The target was a WXG100 family type VII secretion target from Eubacteriales.

Target sequence: MAKSNSSGQVNHLDTINFNETILAFNGYIKRYEGIVSSVDQITGQVLARWDGVGHDAFEKDCKQVQLNLKDIAGIMYDLRDALTNAHSEYMKTDNSLSKSFES

Starting minibinder: DDDDDDEEEFEEAKERLRIALEDLGEGVEDMEDIVEDLDDDEIRPIVAIQVAIIEEMIEWLEPVLDKLFGD

In silico complex, binder last:
Amino acid sequence: MAKSNSSGQVNHLDTINFNETILAFNGYIKRYEGIVSSVDQITGQVLARWDGVGHDAFEKDCKQVQLNLKDIAGIMYDLRDALTNAHSEYMKTDNSLSKSFES
Amino acid sequence: DDDDDDEEEFEEAKERLRIALEDLGEGVEDMEDIVEDLDDDEIRPIVAIQVAIIEEMIEWLEPVLDKLFGD
């Protein structure tokens, strides 16, 4: 498969490359979620040890970071769904041409 | 047949992600400032690790997103 055209790269993704792209993106999402989980655990350990002034302010900052991290995860899932949907539309056109329960 | 809606939704999701990553970067900078002011032998290194993990994640995530969804 030739990759000499950037516009053609998007339209020239075959099914194998498209699946590889989604698989890679799923892997990045899982890695991202693992990091978010680690951040949540670390935050809990800090807050359990923090007895001084500033505990509530730091907790608020950490909760906001956690909300931002979860929001990003949701957007990444939305982008993955959009990519999967675009691939499904491409495959649907091909299937409707070949067969729809006719011999 | 109204594929314009799909393209607009895709571009909006990319813009939302860009904004969310900027907001995350600002939150990490606030935490980094906290690390600089901390004089606690247990909490400072734990917060510094948290900041470093998030910063490294942003650095590897941005090129991936640009490759997959950028122009």

All structures and effects on binding described here were computed, and none was measured.

## Mutant 1: I53T

Ile53 lay in the binder's second helix. Its contacts were unknown, because the starting design could not be placed reliably on the target. With threonine there, computed binding was essentially unchanged. The placement remained uncertain, so the smaller, more polar side chain revealed little about the interface. The starting sequence remained the working design.

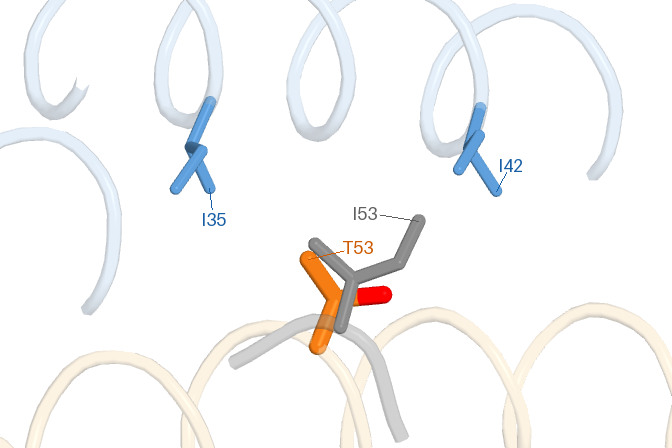
I53T near target Ile35 and Ile42, with the old side chain in gray, the new one in orange and target residues in blue. The close-ups each come from a single predicted structure, whose polar contacts are dashed; the discussion ignores those that don't recur across predictions.

## Mutant 2: D71L

Asp71 was the binder's last residue, in a loop, and likewise had no contacts that could be assigned. The leucine mutant came out ahead in the prediction and became the working design. The binder now took a defined position, although Leu71 made no consistent contact with the target. Removing a negative charge from a very acidic binder may have helped, but the contacts did not explain the gain.

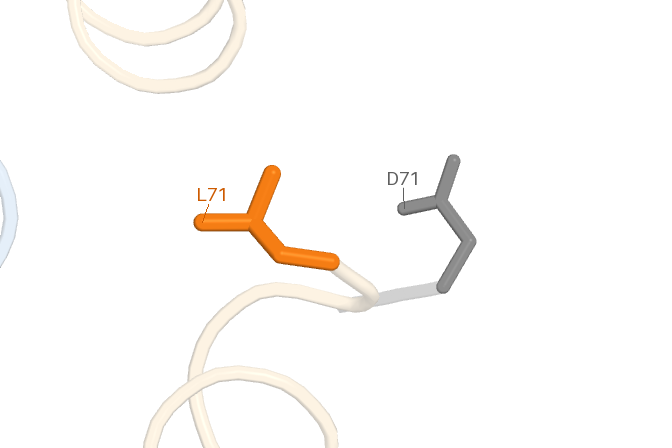
D71L, with the old binder laid onto the new pose and no target residue close enough to draw.

## Mutant 3: I43W

Binder Ile43, in the second helix, rested against target Arg49 and Trp50. Tryptophan at this position was expected to enhance affinity, and it was carried forward. Trp43 kept both partners and also reached target Val46. Its broad ring probably covered more of this patch, where an aromatic residue and the long stem of an arginine offered suitable surfaces. Contacts shifted elsewhere too: binder Val47 left target Val46, while binder Met31 and Ile34 picked up target Asp61 and Ala57, respectively.

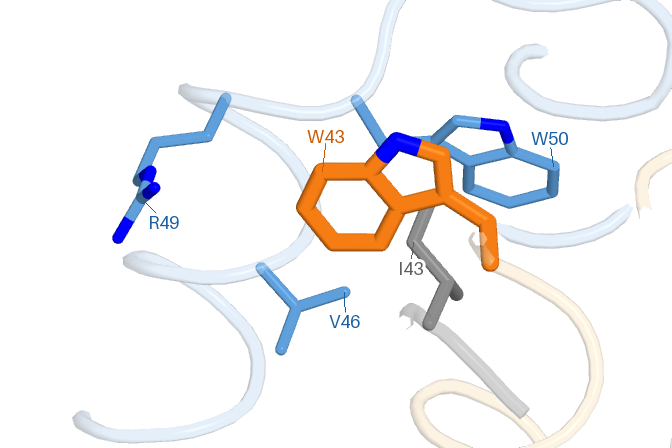
I43W with target Val46, Arg49 and Trp50.

## Mutant 4: E7S/I34Y

Both mutations fell in the binder's first helix, where Glu7 had no regular partner and Ile34 touched target Ala57, Phe58 and Asp61. Computed binding went down, and the pair was dropped. Ser7 stayed clear of the target, and Tyr34 met the same residues as the isoleucine had. Nearby, binder Met31 lost target Asp61. The larger ring may have crowded its neighbors, or serine may have weakened the helix; the effects could not be separated.

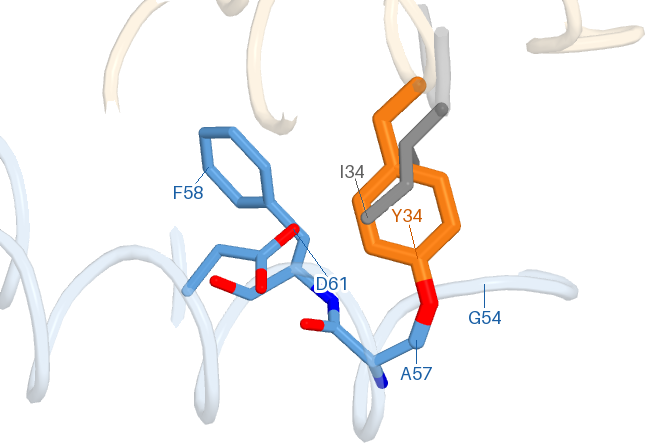
I34Y with target Gly54, Ala57, Phe58 and Asp61.

## Mutant 5: K67L

Lys67, in the binder's second helix, did not engage the target in any lasting way. The leucine mutant was a poorer predicted binder and was set aside. Leu67 found no partner either. Some contacts appeared elsewhere, while the first helix lost others with target Met76, Leu79 and Ala86. The cause was presumably indirect, perhaps the exchange of a useful surface charge for an exposed hydrophobic group.

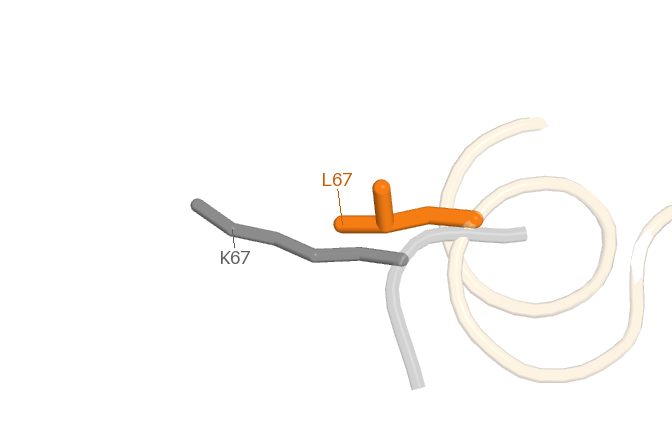
K67L, with no target residue near enough to be shown.

## Mutant 6: V64L

Binder Val64, in the second helix, sat against target Tyr28. Lengthening it to leucine left the modelled interaction about as strong as before, so valine stayed. Leu64 touched the same tyrosine and nothing new, which suggested that extra hydrophobic bulk was tolerated here but had little to offer.

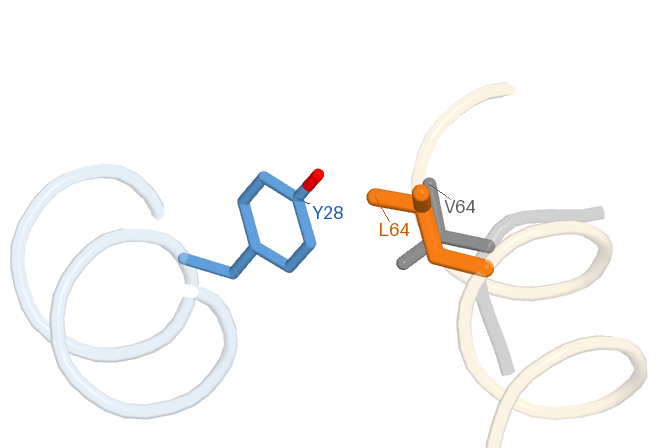
V64L beside target Tyr28.

## Mutant 7: F69H

Phe69, near the end of the binder's second helix, contacted target Phe25, Leu79 and Leu83. With histidine, computed binding fell sharply, and the mutation was rejected. His69 held none of those contacts, and neighboring binder Leu68 lost target Tyr28. A smaller, polar ring was probably a poor match for this hydrophobic cluster, since it would give up water without finding a hydrogen-bonding partner.

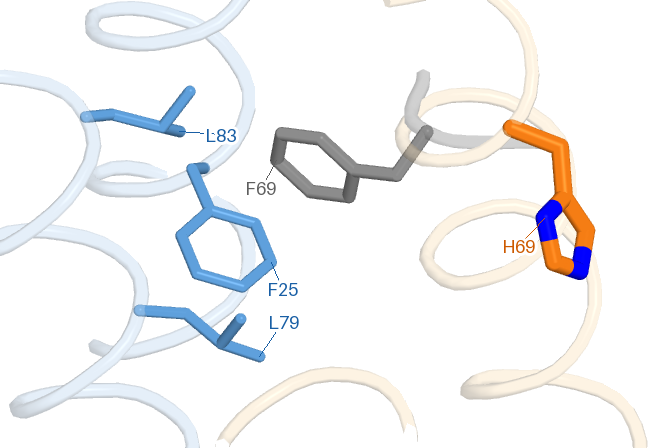
F69H with target Phe25, Leu79 and Leu83.

## Mutant 8: V64N

Binder Val64, still against target Tyr28, was changed to asparagine. This mutant came out far behind in the prediction and was discarded. The binder no longer had a reliable position on the target. Asparagine is close to valine in size, and the larger leucine had been tolerated, so the likely problems were its polar amide and its weak tendency to form a helix.

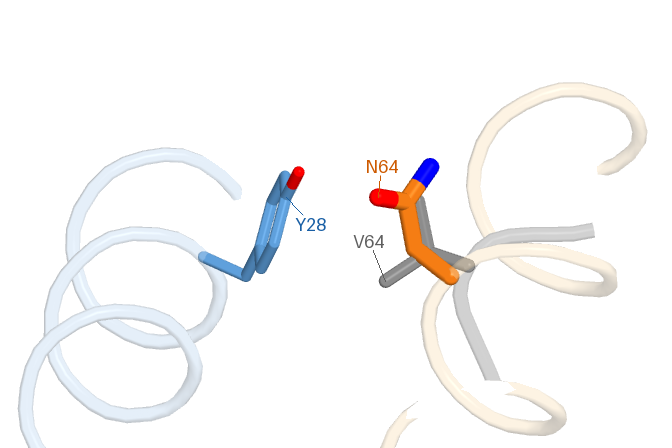
V64N beside target Tyr28, with the mutant laid onto the earlier design's pose.

## Mutant 9: V64A

The same valine facing target Tyr28 was shortened to alanine. The modelled interaction got stronger, and Ala64 entered the working design. It still touched Tyr28, while binder Leu68 gained target Ala24 and binder Phe69 gained target Thr21. A couple of more distant contacts were lost. Taken with the leucine and asparagine results, this suggested that the position needed to be nonpolar, and that a small, helix-favoring residue let the end of the helix settle closer.

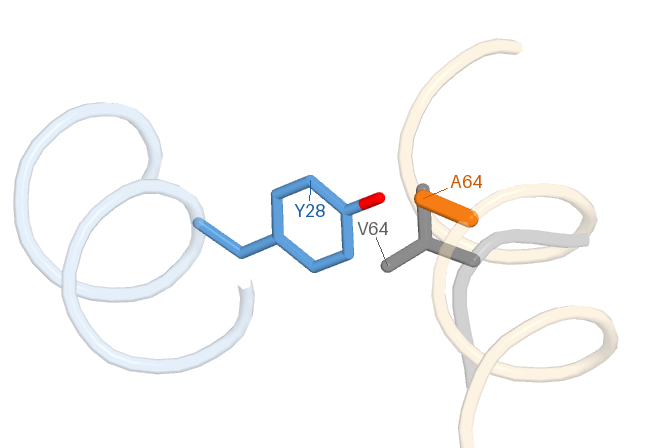
V64A beside target Tyr28.

## Mutant 10: K67L

Binder Lys67, still without a regular partner on the target, was again replaced by leucine, now alongside Ala64. The mutation was expected to reduce affinity greatly, and lysine was retained. Leu67 again stayed off the target. Contacts were rearranged at a distance, with binder Trp43 losing target Val46 and binder Met57 trading target Tyr32 for Leu69. Losses in both backgrounds suggested that the lysine mattered through charge or the binder's own structure, although no direct contact accounted for it.

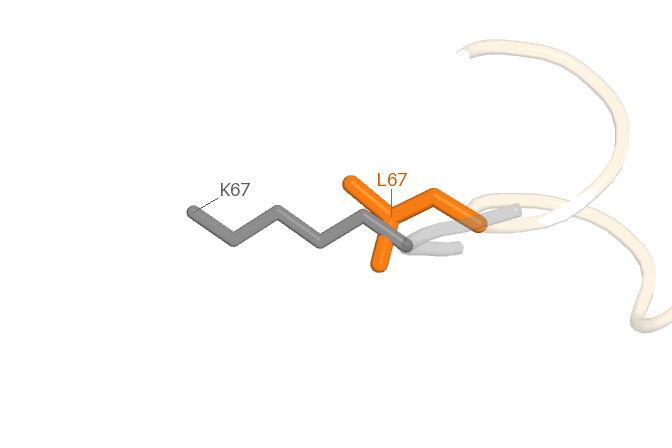
K67L, with no target residue within drawing range.

## Mutant 11: E7M/M31L

In the binder's first helix, Glu7 made no persistent contact, whereas Met31 lay against target Phe58, Asp61 and Val65. The double mutant was a better predicted binder, and both mutations were kept. Met7 only grazed target Asn11. Leu31 preserved the methionine's contacts and added target Cys62. The branched leucine may have fitted this site more snugly, but the pair also removed a negative charge, and neither mutation was tested alone.

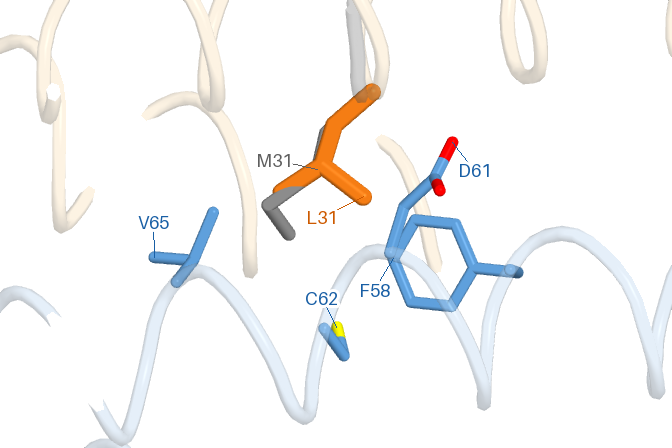
M31L with target Phe58, Asp61, Cys62 and Val65.

## Mutant 12: F10I/Q50L

Phe10, in the binder's first helix, touched target Leu79, Ala82 and Leu83. Gln50, in the second, touched target Ile42 and Thr43 and formed a hydrogen bond with the threonine. Computed binding went up, and the pair joined the working design. Ile10 kept the same partners. Leu50 gave up the hydrogen bond but extended its contacts to target Val39 and Phe58. These largely nonpolar surroundings plausibly suited leucine better than an amide, though Ile10 could also have contributed.

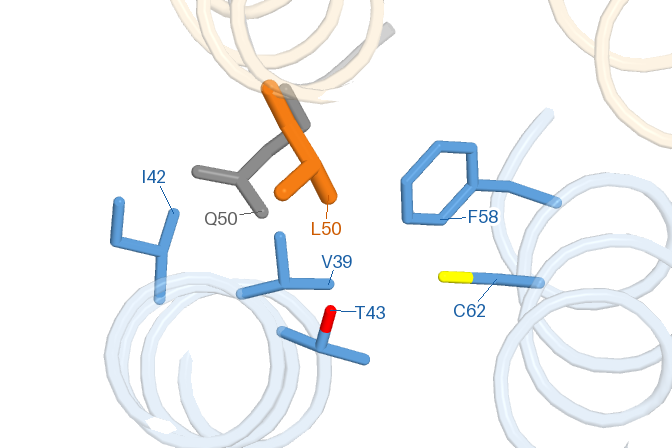
Q50L with target Val39, Ile42, Thr43, Phe58 and Cys62.

## Mutant 13: A20K/D23K

In the middle of the binder's first helix, Ala20 touched target Ile72, and Asp23 shared a backbone hydrogen bond with target Asn68. With lysines at both positions, the mutant finished about level in the prediction and was not adopted. Lys20 formed a salt bridge with target Asp71 and a backbone hydrogen bond with Asn68, and lay along Ile72 and Ile75. Lys23 merely brushed Asn68, and binder Leu24 lost that residue. Gains and losses may have cancelled, particularly as exposed salt bridges often add little.

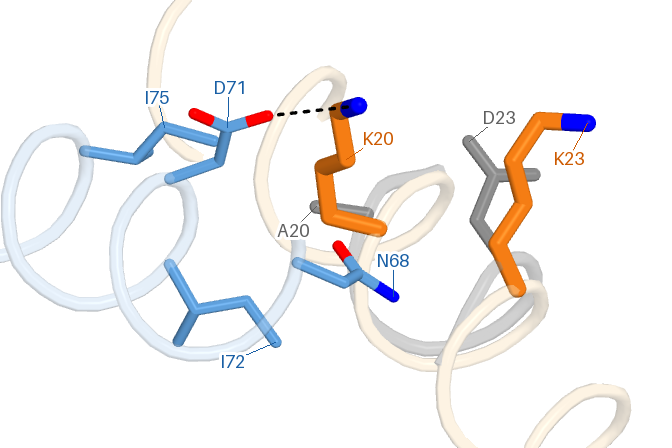
A20K/D23K with target Asn68, Asp71, Ile72 and Ile75.

## Mutant 14: W60V

Binder Trp60, in the second helix, spread across target Tyr28, Arg31, Tyr32 and Ile35. With valine, the modelled interaction got weaker, so tryptophan stayed. Val60 made only glancing contact with Tyr28 and Arg31 and reached neither Tyr32 nor Ile35. It was probably too short to cover this wide, partly aromatic surface.

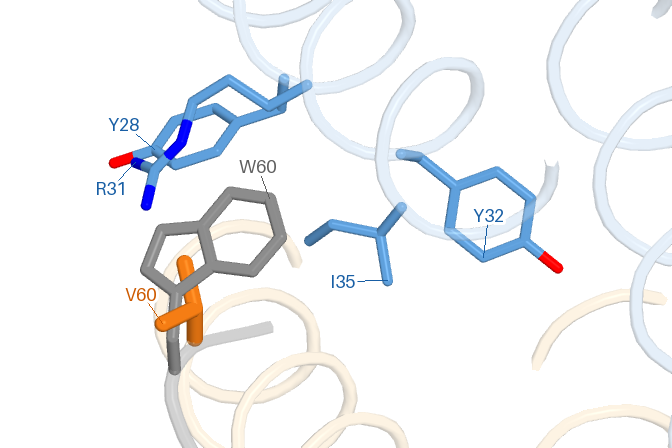
W60V with target Tyr28, Arg31, Tyr32 and Ile35.

## Mutant 15: I54L

Ile54, in the binder's second helix, contacted target Val39. Switching to leucine made no appreciable difference to computed binding, and the working design kept isoleucine. Leu54 reached target Val65 and Leu69 as well as Val39. The added contacts brought no evident benefit, perhaps because the two isomers buried similar amounts of nonpolar surface.

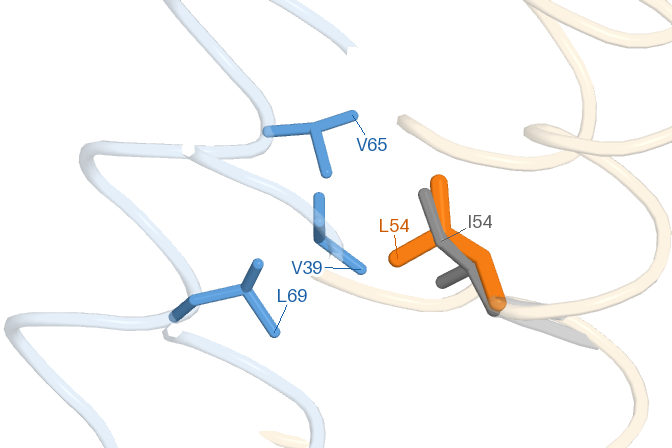
I54L with target Val39, Val65 and Leu69.

## Mutant 16: D3F/E11R

Asp3 and Glu11, early in the binder's first helix, both lacked stable contacts with the target. The double mutant was expected to leave affinity about the same and was not carried forward. Phe3 lay against target Ala86, Glu89 and Tyr90, while Arg11 found no partner. Binder Asp2 came into contact with target Glu89, and binder Asp6 hydrogen-bonded to the backbone of target Ala86 but also approached Glu89. Repulsion between these acidic groups may have offset the new packing.

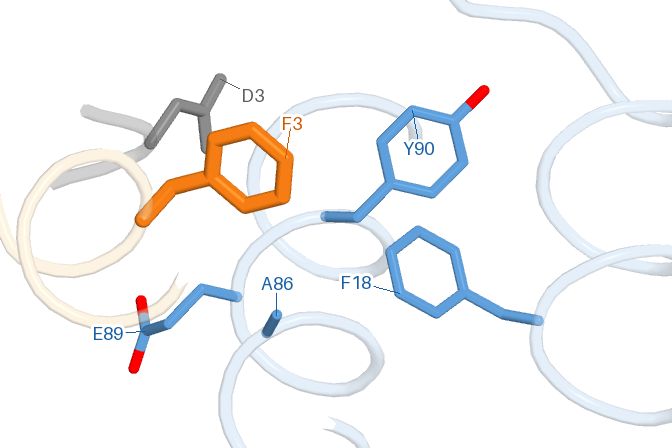
D3F with target Phe18, Ala86, Glu89 and Tyr90.

## The resulting design

The best design was mutant 12, which carried E7M/F10I/M31L/I43W/Q50L/V64A/D71L. It was a far better predicted binder than the starting sequence, and its interface was modelled with confidence.

Final sequence: DDDDDDMEEIEEAKERLRIALEDLGEGVEDLEDIVEDLDDDEWRPIVAILVAIIEEMIEWLEPALDKLFGL

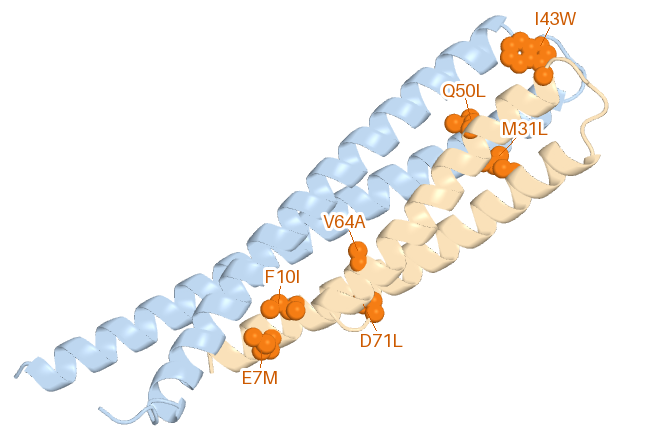
The whole final complex, with the target in pale blue, the binder in pale orange and side chains that differ from the start as orange spheres.

## What the predictions favored

The predictions favored a long, mostly hydrophobic face built from both binder helices. On the second helix, they preferred large rings at Trp43, against target Val46, Arg49 and Trp50; at Trp60, across target Tyr28, Arg31, Tyr32 and Ile35; and at Phe69, against target Phe25, Leu79 and Leu83. Position 64, facing target Tyr28, did best with alanine, while position 54 accepted isoleucine or leucine. Binder Met57 and Leu68 added nonpolar contacts but were never varied.

Aliphatic residues filled much of the remainder: binder Ile10 at target Leu79 and Leu83, binder Leu31 and Ile34 around target Phe58, and binder Leu50 among target Val39, Ile42 and Phe58. The residues at 10, 31 and 50 arrived in paired mutations, so their individual value remained uncertain. Binder Leu17, Leu21 and Leu24 lined the target surface from Asn68 to Met76, and binder Arg16 formed a salt bridge with target Asp78.

The predictions argued against asparagine at binder position 64, histidine at 69, shrinking Trp60 to valine and, less certainly, tyrosine at 34. Extra contacts around positions 3 and 20 brought no net computed gain in the pairs tested. Residues outside the interface also mattered: the predictions preferred lysine to leucine at 67 and leucine to aspartate at 71, although none of these side chains was seen to hold a contact with the target.